Scientist: Which surface of the target does this binder cover?

Colleague: The target is a phosphate transport regulator, and the site is a mostly helical face with an adjoining loop, where charged and nonpolar side chains mingle. The binder is a 72-residue minibinder built around two helices.

Scientist: The target sequence is: MLFSSKKDKFSVMLGDIATNLNECSKYFVDYKIQNINSLKELSENMKEYETKGDSYIHQIIMELNKTFITPIEREDILQLAMHMDDVLDGLEHCSARFEMYSITNADEYMIKFVEWIHQCTIEISHAVELLSEKKLPNMRVHAIKIKDYESKCDDVLRASIKHLFATETNPIKIIQYKELYEMFEEIADSCQDVANTLETIIMRNA

The starting binder is: DDDEERERRIDAGLFSIYSEIKEARSIMRSSAPSSPAARAGRAAMRSLLSLARALIHVLDAEGARLRRKRQQ

Predicted starting complex, target first:
């Protein structure tokens, strides 16, 4: 038997999802908001990443139904794909909220949230690549790093809320910023769900 | 035939569940994260994911049936 398809089709599709997620988070981290039109551009481009991710989910669902033999349990493939998609969806929703609230200057907390989430997506990409190479024990360090970064986001949330209530006097801004900080932390929680799924895959297959 | 129709129904079911998950996410993220609506949305998402896993188990059972059928 030839290993001519160096990666099976599920590994390719999971990789596509992870790559799209990483590119999306990188785009968000690097984006320089200058004005209201910048926010519309950001929102529209983030929606394109979400649309692309949606198409990858559709592809995986179709392939799961057609394929007799899968490299890992179908349940785990679907769960990993769905949790990665949830992270992507969360990032898109946050970008839409920037546009909705006309937030043209990301503060230090928002920047830290997006940076830690992007680091999570890098680790997700590494873990998915290792899965495709069947190097399952090596995936664990990446799951651990994701959980560490989620813990960092918890710290950022606490600091952001404390600072917001100590310094901001406009109640409309307090509502808007608190909501955004909490949304970012919820995305980090979704990254932790990916890490938990990766650990389940390791336990079942290593 | 009947096997093809069953597969189409499972596909439609999985796509429908995914569509409902996206709707639940949208509702959840339209509310403050600590709100009752966001909590309900998260609970709905968990239930929908559980339903998708159950549907995937039907696919696994169908795959095993088809493999046994071919081996006979």
């Amino acid at each position: 038997m030839l290993f001519s398809s160096k990666k099976d089709k599920f590994s390719v599709m999971l990789g596509d999802i992870a790559t799209n997620l990483n590119e999306c988070s990188k785009y968000f981290v690097d984006y320089k908001i200058q004005n209201i039109n910048s926010l519309k551009e950001l929102s529209e481009n983030m929606k394109e990443y979400e649309t692309k991710g949606d198409s990858y989910i559709h592809q995986i669902i179709m392939e799961l139904n057609k394929t007799f033999i899968t490299p890992i349990e179908r349940e785990d493939i679907l769960q990993l794909a769905m949790h990665m998609d949830d992270v992507l969806d969360g990032l898109e929703h946050c970008s839409a909220r920037f546009e909705m609230y006309s937030i043209t200057n990301a503060d230090e907390y928002m920047i830290k949230f997006v940076e830690w989430i992007h680091q999570c997506t890098i680790e997700i990409s590494h873990a998915v690549e290792l899965l495709s190479e069947k190097k399952l024990p090596n995936m664990r360090v990446h799951a651990i790093k994701i959980k560490d970064y989620e813990s960092k986001c918890d710290d950022v949330l606490r600091a952001s809320i404390k600072h917001l209530f100590a310094t901001e006097t406009n109640p409309i801004k307090i509502i808007q910023y608190k909501e955004l900080y909490e949304m970012f932390e919820e995305i980090a929680d979704s990254c932790q769900d990916v890490a938990n799924t990766l650990e389940t895959i390791i336990m079942r297959n290593a | 035939d009947d096997d093809e129709e069953r597969e189409r129904r499972i596909d439609a079911g999985l796509f429908s569940i995914y569509s409902e998950i996206k709707e639940a996410r949208s509702i959840m993220r339209s509310s403050a994260p600590s709100s009752p609506a966001a909590r309900a949305g998260r609970a709905a998402m968990r239930s929908l994911l559980s339903l998708a896993r159950a549907l995937i188990h039907v696919l696994d059972a169908e795959g095993a049936r088809l493999r046994r059928k071919r081996q006979q």

How literally should I take your answers about its variants?

Colleague: Every structure and outcome here is computed rather than measured, so real binding may differ. Each trial edits the running best binder and is compared with it, beginning with the starting design.

Scientist: What happens to binding of the target when the binder carries Arg70 to Leu?

Colleague: Binding is predicted to deteriorate. The edit replaces a long, positively charged side chain near the end of the second helix with a shorter, nonpolar one. Neither version can be placed reliably on the target, so contacts cannot explain the decline. Arg70 stays.

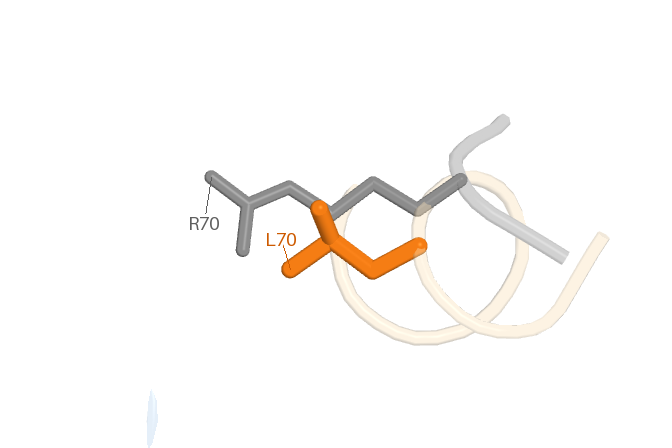
Binder Arg70 to Leu, with the old binder laid onto the new pose, the old side chain gray and the new one orange; target residues, blue in these close-ups, are too distant to be drawn here. These views use one predicted model apiece and draw its polar contacts as dashes; some don't hold up in repeat predictions, and the text doesn't count them.

Scientist: How does Arg29 to Gln look for binding?

Colleague: Poor; predicted binding deteriorates. Glutamine at this position in the binder's first helix can still form hydrogen bonds, but it lacks arginine's charge and reach. Either loss might matter, though the binder's placement is uncertain both before and after. The edit is dropped.

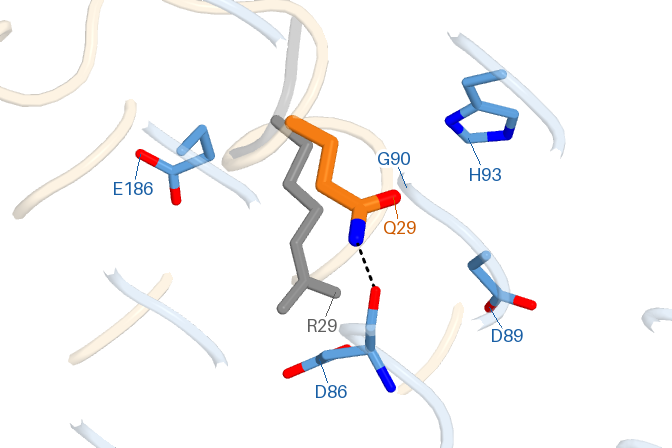
Binder Arg29 to Gln, with the old binder laid onto the new pose, beside target Asp86, Asp89, Gly90, His93 and Glu186.

Scientist: If we introduced Tyr18 to Phe together with Lys22 to Arg, should we expect the binder to improve?

Colleague: No, expect a decline. Both sit in the first helix. One edit removes a hydroxyl from an aromatic ring, and the other spreads a positive charge over a broader group. With no dependable arrangement for either complex, and both edits made at once, neither can be singled out. The starting design remains the running best.

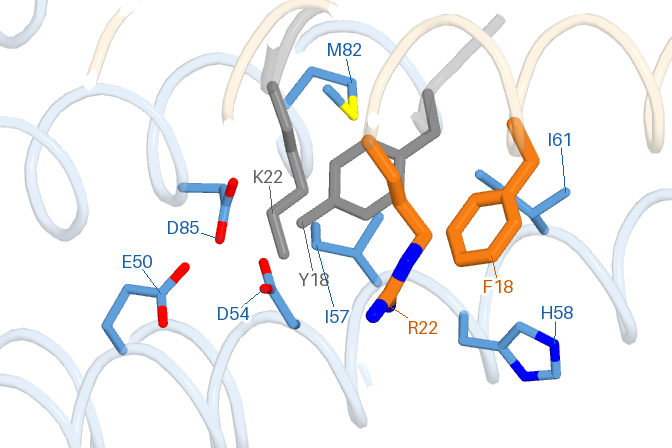
Binder Tyr18 to Phe and Lys22 to Arg, with target residues including Asp54, Ile57, His58, Ile61, Met82 and Asp85.

Scientist: After Arg29 to His, does the binder bind the target more or less avidly?

Colleague: Less avidly, the prediction suggests. Histidine, like glutamine, is shorter than arginine, and it is usually neutral. That hints that this first-helix position benefits from length or positive charge, but the poses are too uncertain to identify a partner. Arg29 stays.

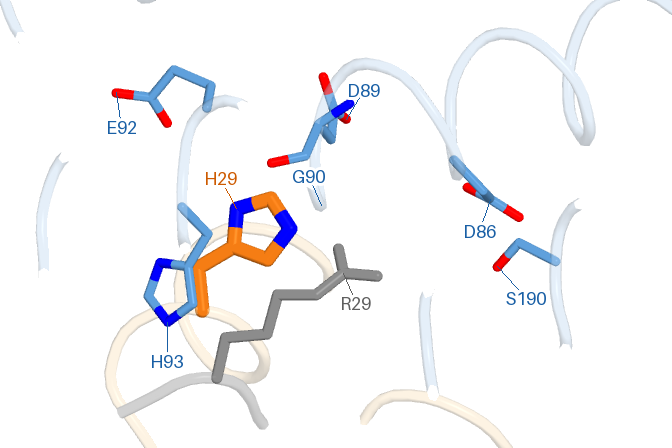
Binder Arg29 to His, with target Asp86, Asp89, Gly90, Glu92, His93 and Ser190.

Scientist: What's the binding verdict on Asp60 to Glu?

Colleague: Unfavorable: weaker binding is predicted. The edit keeps the negative charge at this second-helix position and lengthens the side chain by one carbon. Neither version settles convincingly on the target, which leaves the cause open. The starting design is retained.

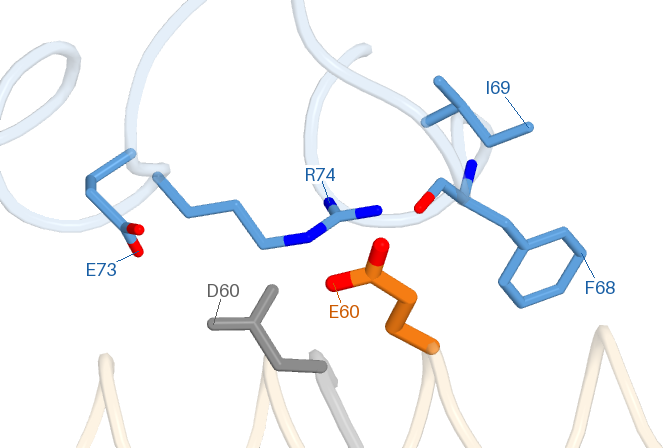
Binder Asp60 to Glu, with target Phe68, Ile69, Glu73 and Arg74.

Scientist: Does Ile21 to Tyr sacrifice binding strength?

Colleague: No, predicted strength improves greatly. With isoleucine at this first-helix position, the binder has no well-defined placement. With tyrosine it has one, in which the new side chain rests against target Met82 and Asp86 and forms a hydrogen bond to Asp86.

Tyrosine plausibly suits this mixed patch because its ring offers a broad surface to the methionine, while its hydroxyl can partner a carboxylate. Isoleucine is shorter and has no polar group on its side chain. The Tyr21 variant becomes the running best.

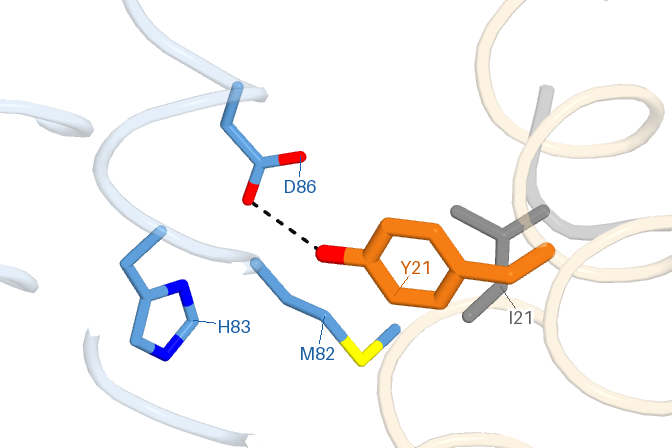
Binder Ile21 to Tyr, with target Met82, His83 and Asp86.

Scientist: What happens to binding when the binder carries Ile56 to Pro and His57 to Asn?

Colleague: Binding is expected to deteriorate sharply. In the binder's second helix, Ile56 lies against target Arg74, Glu75 and Leu78, while binder His57 forms a hydrogen bond to that same glutamate. Neither replacement keeps a lasting contact with the target.

The changes reach further too. Binder Tyr18 gains contact with target Met82 but loses its hydrogen bond to target Asp85, and binder Arg29 and Leu59 lose their packing against target Gly90 and Leu64, respectively. Proline tends to disrupt helices, which could explain such widespread effects, but its share cannot be separated from the asparagine's. Both edits are dropped.

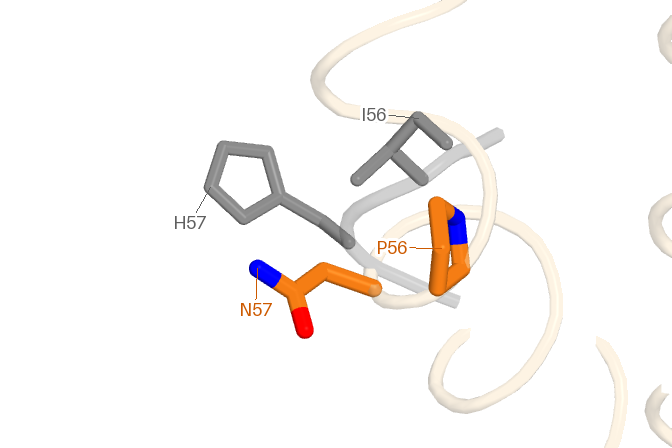
Binder Ile56 to Pro and His57 to Asn, with the old binder laid onto the new pose and no target residue near enough to draw.

Scientist: How do Phe15 to Val and Ser30 to Ala look for binding?

Colleague: Unremarkable, with predicted binding about unchanged. Both are in the first helix. Binder Phe15 nestles against target His58, Ile61 and Met62, whereas the smaller valine only grazes Ile61. At binder position 30, serine and alanine alike just brush target Arg97. Binder Arg25 and Arg29 also lose packing against target Asp86 and Gly90, respectively. The contacts don't explain why these losses cost so little. The running best keeps Phe15 and Ser30.

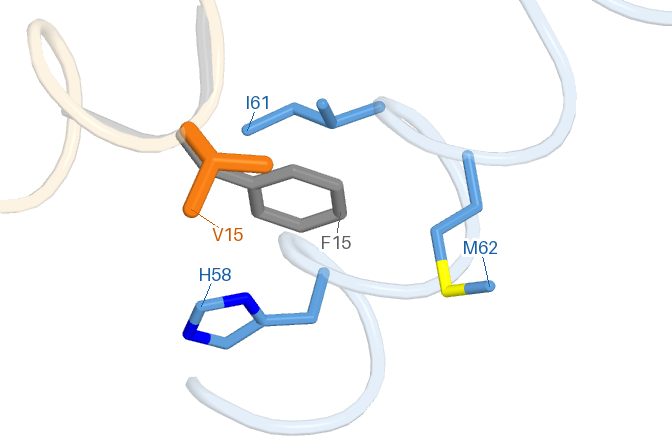
Binder Phe15 to Val, with target His58, Ile61 and Met62.

Scientist: If we introduced Glu7 to Leu, should we expect the binder to improve?

Colleague: Yes, improvement is expected. Early in the first helix, either residue touches target Asn65 and makes a backbone hydrogen bond to it. Elsewhere, binder Tyr18 loses its packing against target Asp54, so the contacts offer no clear reason for the gain. Leucine may steady the helix, or shedding a negative charge may help against a site rich in acidic residues, but both are conjecture. Leu7 joins Tyr21 in the running best.

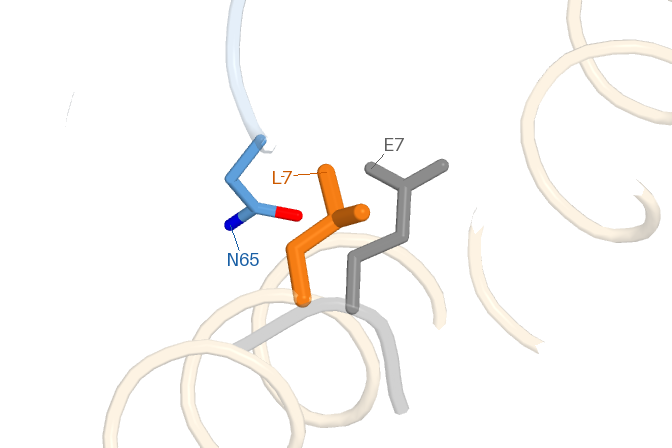
Binder Glu7 to Leu, with target Asn65.

Scientist: After Arg29 to Glu, does the binder hold the target more or less avidly?

Colleague: Far less avidly, according to the prediction. From the first helix, binder Arg29 forms a salt bridge with target Asp89, hydrogen-bonds to the backbone of target Asp86, and lies along target Gly90 and His93. Glutamate still touches His93, adds a hydrogen bond to it and keeps a backbone hydrogen bond to target Arg97, but it presses a negative charge against Asp89. Binder Leu7 also loses its backbone hydrogen bond to target Asn65.

Turning attraction into repulsion is the likely cost. A preference for positive charge here would also fit the declines with glutamine and histidine. Arg29 stays.

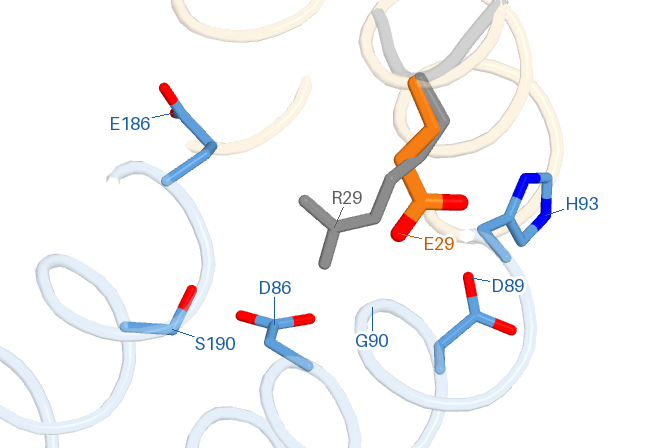
Binder Arg29 to Glu, with target Asp86, Asp89, Gly90, His93, Glu186 and Ser190.

Scientist: What's the binding verdict on Pro33 to Arg?

Colleague: Indifferent: no real change is predicted. Pro33, in the loop between the binder's helices, leans on target Glu182. Arginine keeps that contact and adds salt bridges to target Glu186 and Asp189. Binder Tyr18 regains packing against target Asp54 and binder Arg29 gains a hydrogen bond to target Ser190, while binder Leu49 loses contact with target Gln79.

Perhaps the new charge pairs only repay the cost of displacing water and giving up proline's rigidity. The edit is not carried forward.

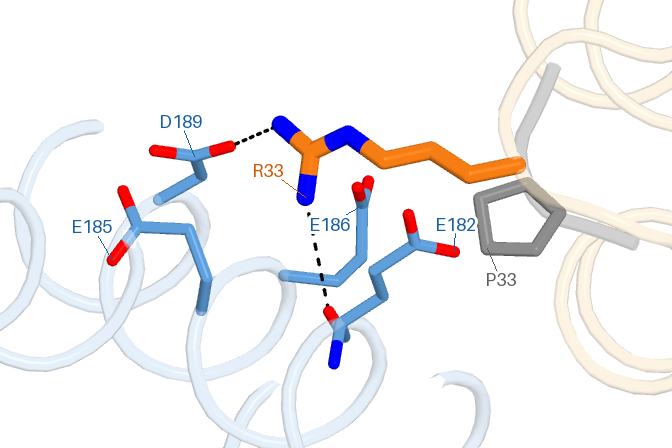
Binder Pro33 to Arg, with target Glu182, Glu185, Glu186 and Asp189.

Scientist: Does combining Leu7 to Trp with Ile56 to Tyr sacrifice binding strength?

Colleague: Yes, modelled strength is sacrificed. In the first helix, tryptophan still touches target Asn65 but lacks leucine's backbone hydrogen bond. In the second, tyrosine keeps isoleucine's contacts with target Arg74, Glu75 and Leu78, reaches target Leu64 and hydrogen-bonds to Asn65. Binder Arg53 gains a salt bridge to target Asp76 and packing against target Gln79, and binder Asp60 gains a hydrogen bond to the backbone of target Arg74.

Against that, binder Leu14 and Leu59 lose their packing against target Ile61 and Asn65, respectively, and binder Arg67 loses a hydrogen bond to the backbone of target Phe68. The added bulk may shift how the helices sit, though neither edit can be blamed alone. Both are dropped.

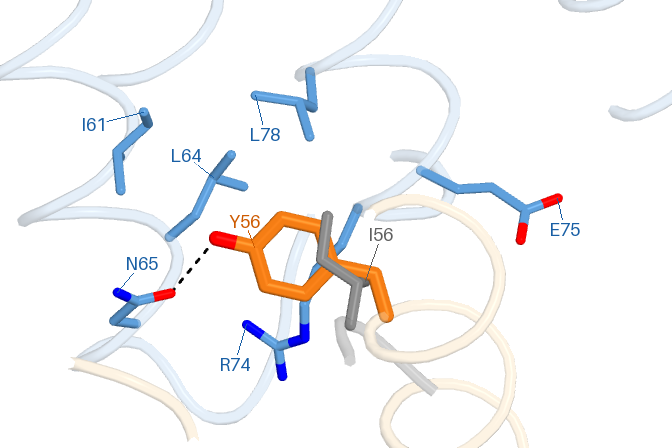
Binder Ile56 to Tyr, with target Ile61, Leu64, Asn65, Arg74, Glu75 and Leu78.

Scientist: What happens to binding when the binder carries Asp11 to Leu and Gly63 to Met?

Colleague: Binding is predicted to improve. In the first helix, binder Asp11 touches only target Asn65, while leucine also reaches target Ile61 and Met62. In the second, binder Gly63 scarcely meets target Phe68, while methionine stretches along target Asn65, Lys66, Thr67, Phe68 and Arg74. Binder Arg67 also comes to rest on target Ile69.

Leucine seems a better match than aspartate for nonpolar neighbors, and methionine appears to fill space that glycine leaves beside the target's loop. Either or both could supply the gain, and both enter the running best.

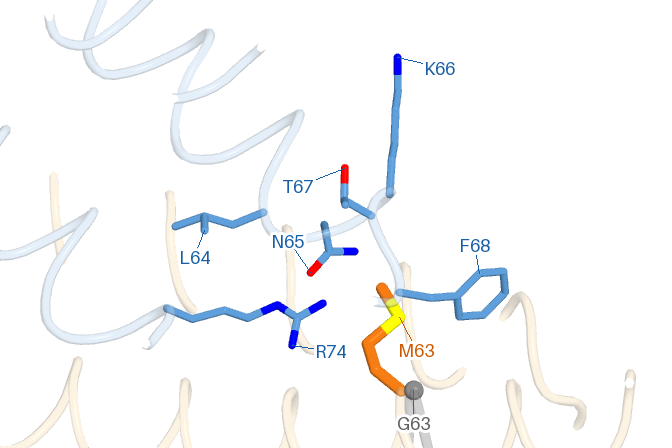
Binder Gly63 to Met, with target Leu64, Asn65, Lys66, Thr67, Phe68 and Arg74.

Scientist: How does Leu14 to Ile look for binding?

Colleague: Unremarkable, with computed binding essentially level. Both side chains reach from the first helix to target Ile61. They share their size and nonpolar character, and this contact apparently tolerates the different branching. Leu14 stays.

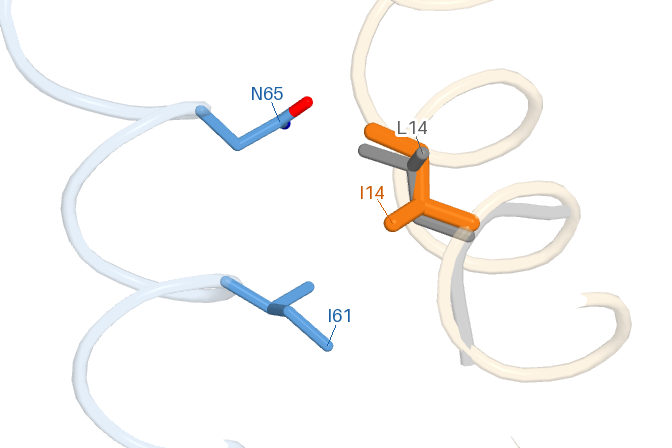
Binder Leu14 to Ile, with target Ile61 and Asn65.

Scientist: If we introduced Ala32 to Pro, should we expect the binder to improve?

Colleague: No, expect no meaningful change. Neither residue makes a persistent contact with the target, and the position lies in the binder's loop, which probably accommodates proline more easily than a helix would. Ala32 stays.

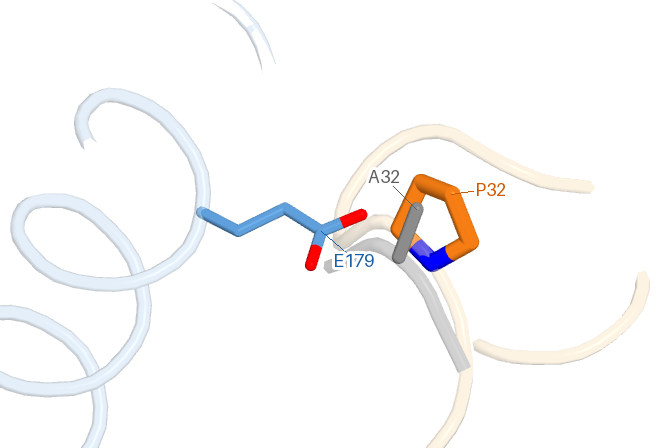
Binder Ala32 to Pro, with target Glu179.

Scientist: Which design ranks best overall?

Colleague: The one carrying Glu7 to Leu, Asp11 to Leu, Ile21 to Tyr and Gly63 to Met. It is predicted to bind far better than the start, and its interface is modelled with confidence.

Its sequence is: DDDEERLRRILAGLFSIYSEYKEARSIMRSSAPSSPAARAGRAAMRSLLSLARALIHVLDAEMARLRRKRQQ

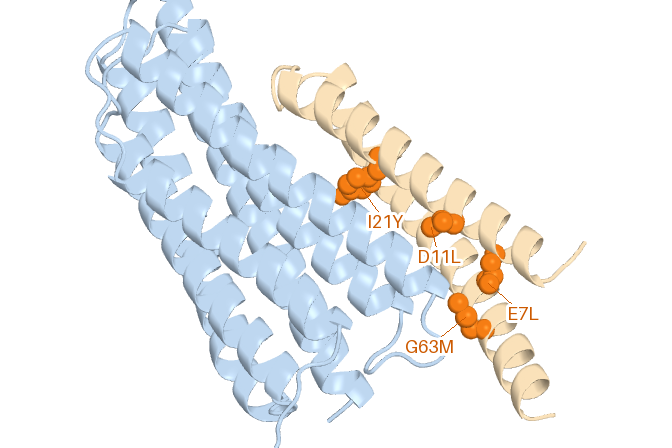
The whole final complex, with the target pale blue, the binder pale orange and the side chains that differ from the start as orange spheres.

Scientist: So what does this target want from a binder?

Colleague: On the binder's first helix, the predictions most clearly favor tyrosine at position 21, offering a ring and a hydrogen bond to the patch at target Met82 and Asp86, and arginine at position 29, facing target Asp89. Binder Tyr18, Lys22 and Arg25 also partner acidic target residues. Leucine is favored over glutamate at binder position 7, for unclear reasons.

The predictions also favor binder Leu11 and Met63, judged only as a pair, which bring nonpolar side chains to target Ile61 and Met62 and to the loop around target Phe68. On the second helix, they support keeping binder Ile56 and His57 for packing and hydrogen bonding around target Glu75, binder Asp60 opposite target Arg74, and binder Arg70 beside target Phe68. Binder positions 14, 15, 30, 32 and 33 appear to tolerate the replacements tried.

They argue against a neutral or, above all, an acidic residue at binder position 29, and against the pairings of Pro56 with Asn57, Trp7 with Tyr56, and Phe18 with Arg22. Extra contacts alone do not reliably raise predicted binding, so the safer guide is a side chain whose size and charge suit the patch it faces.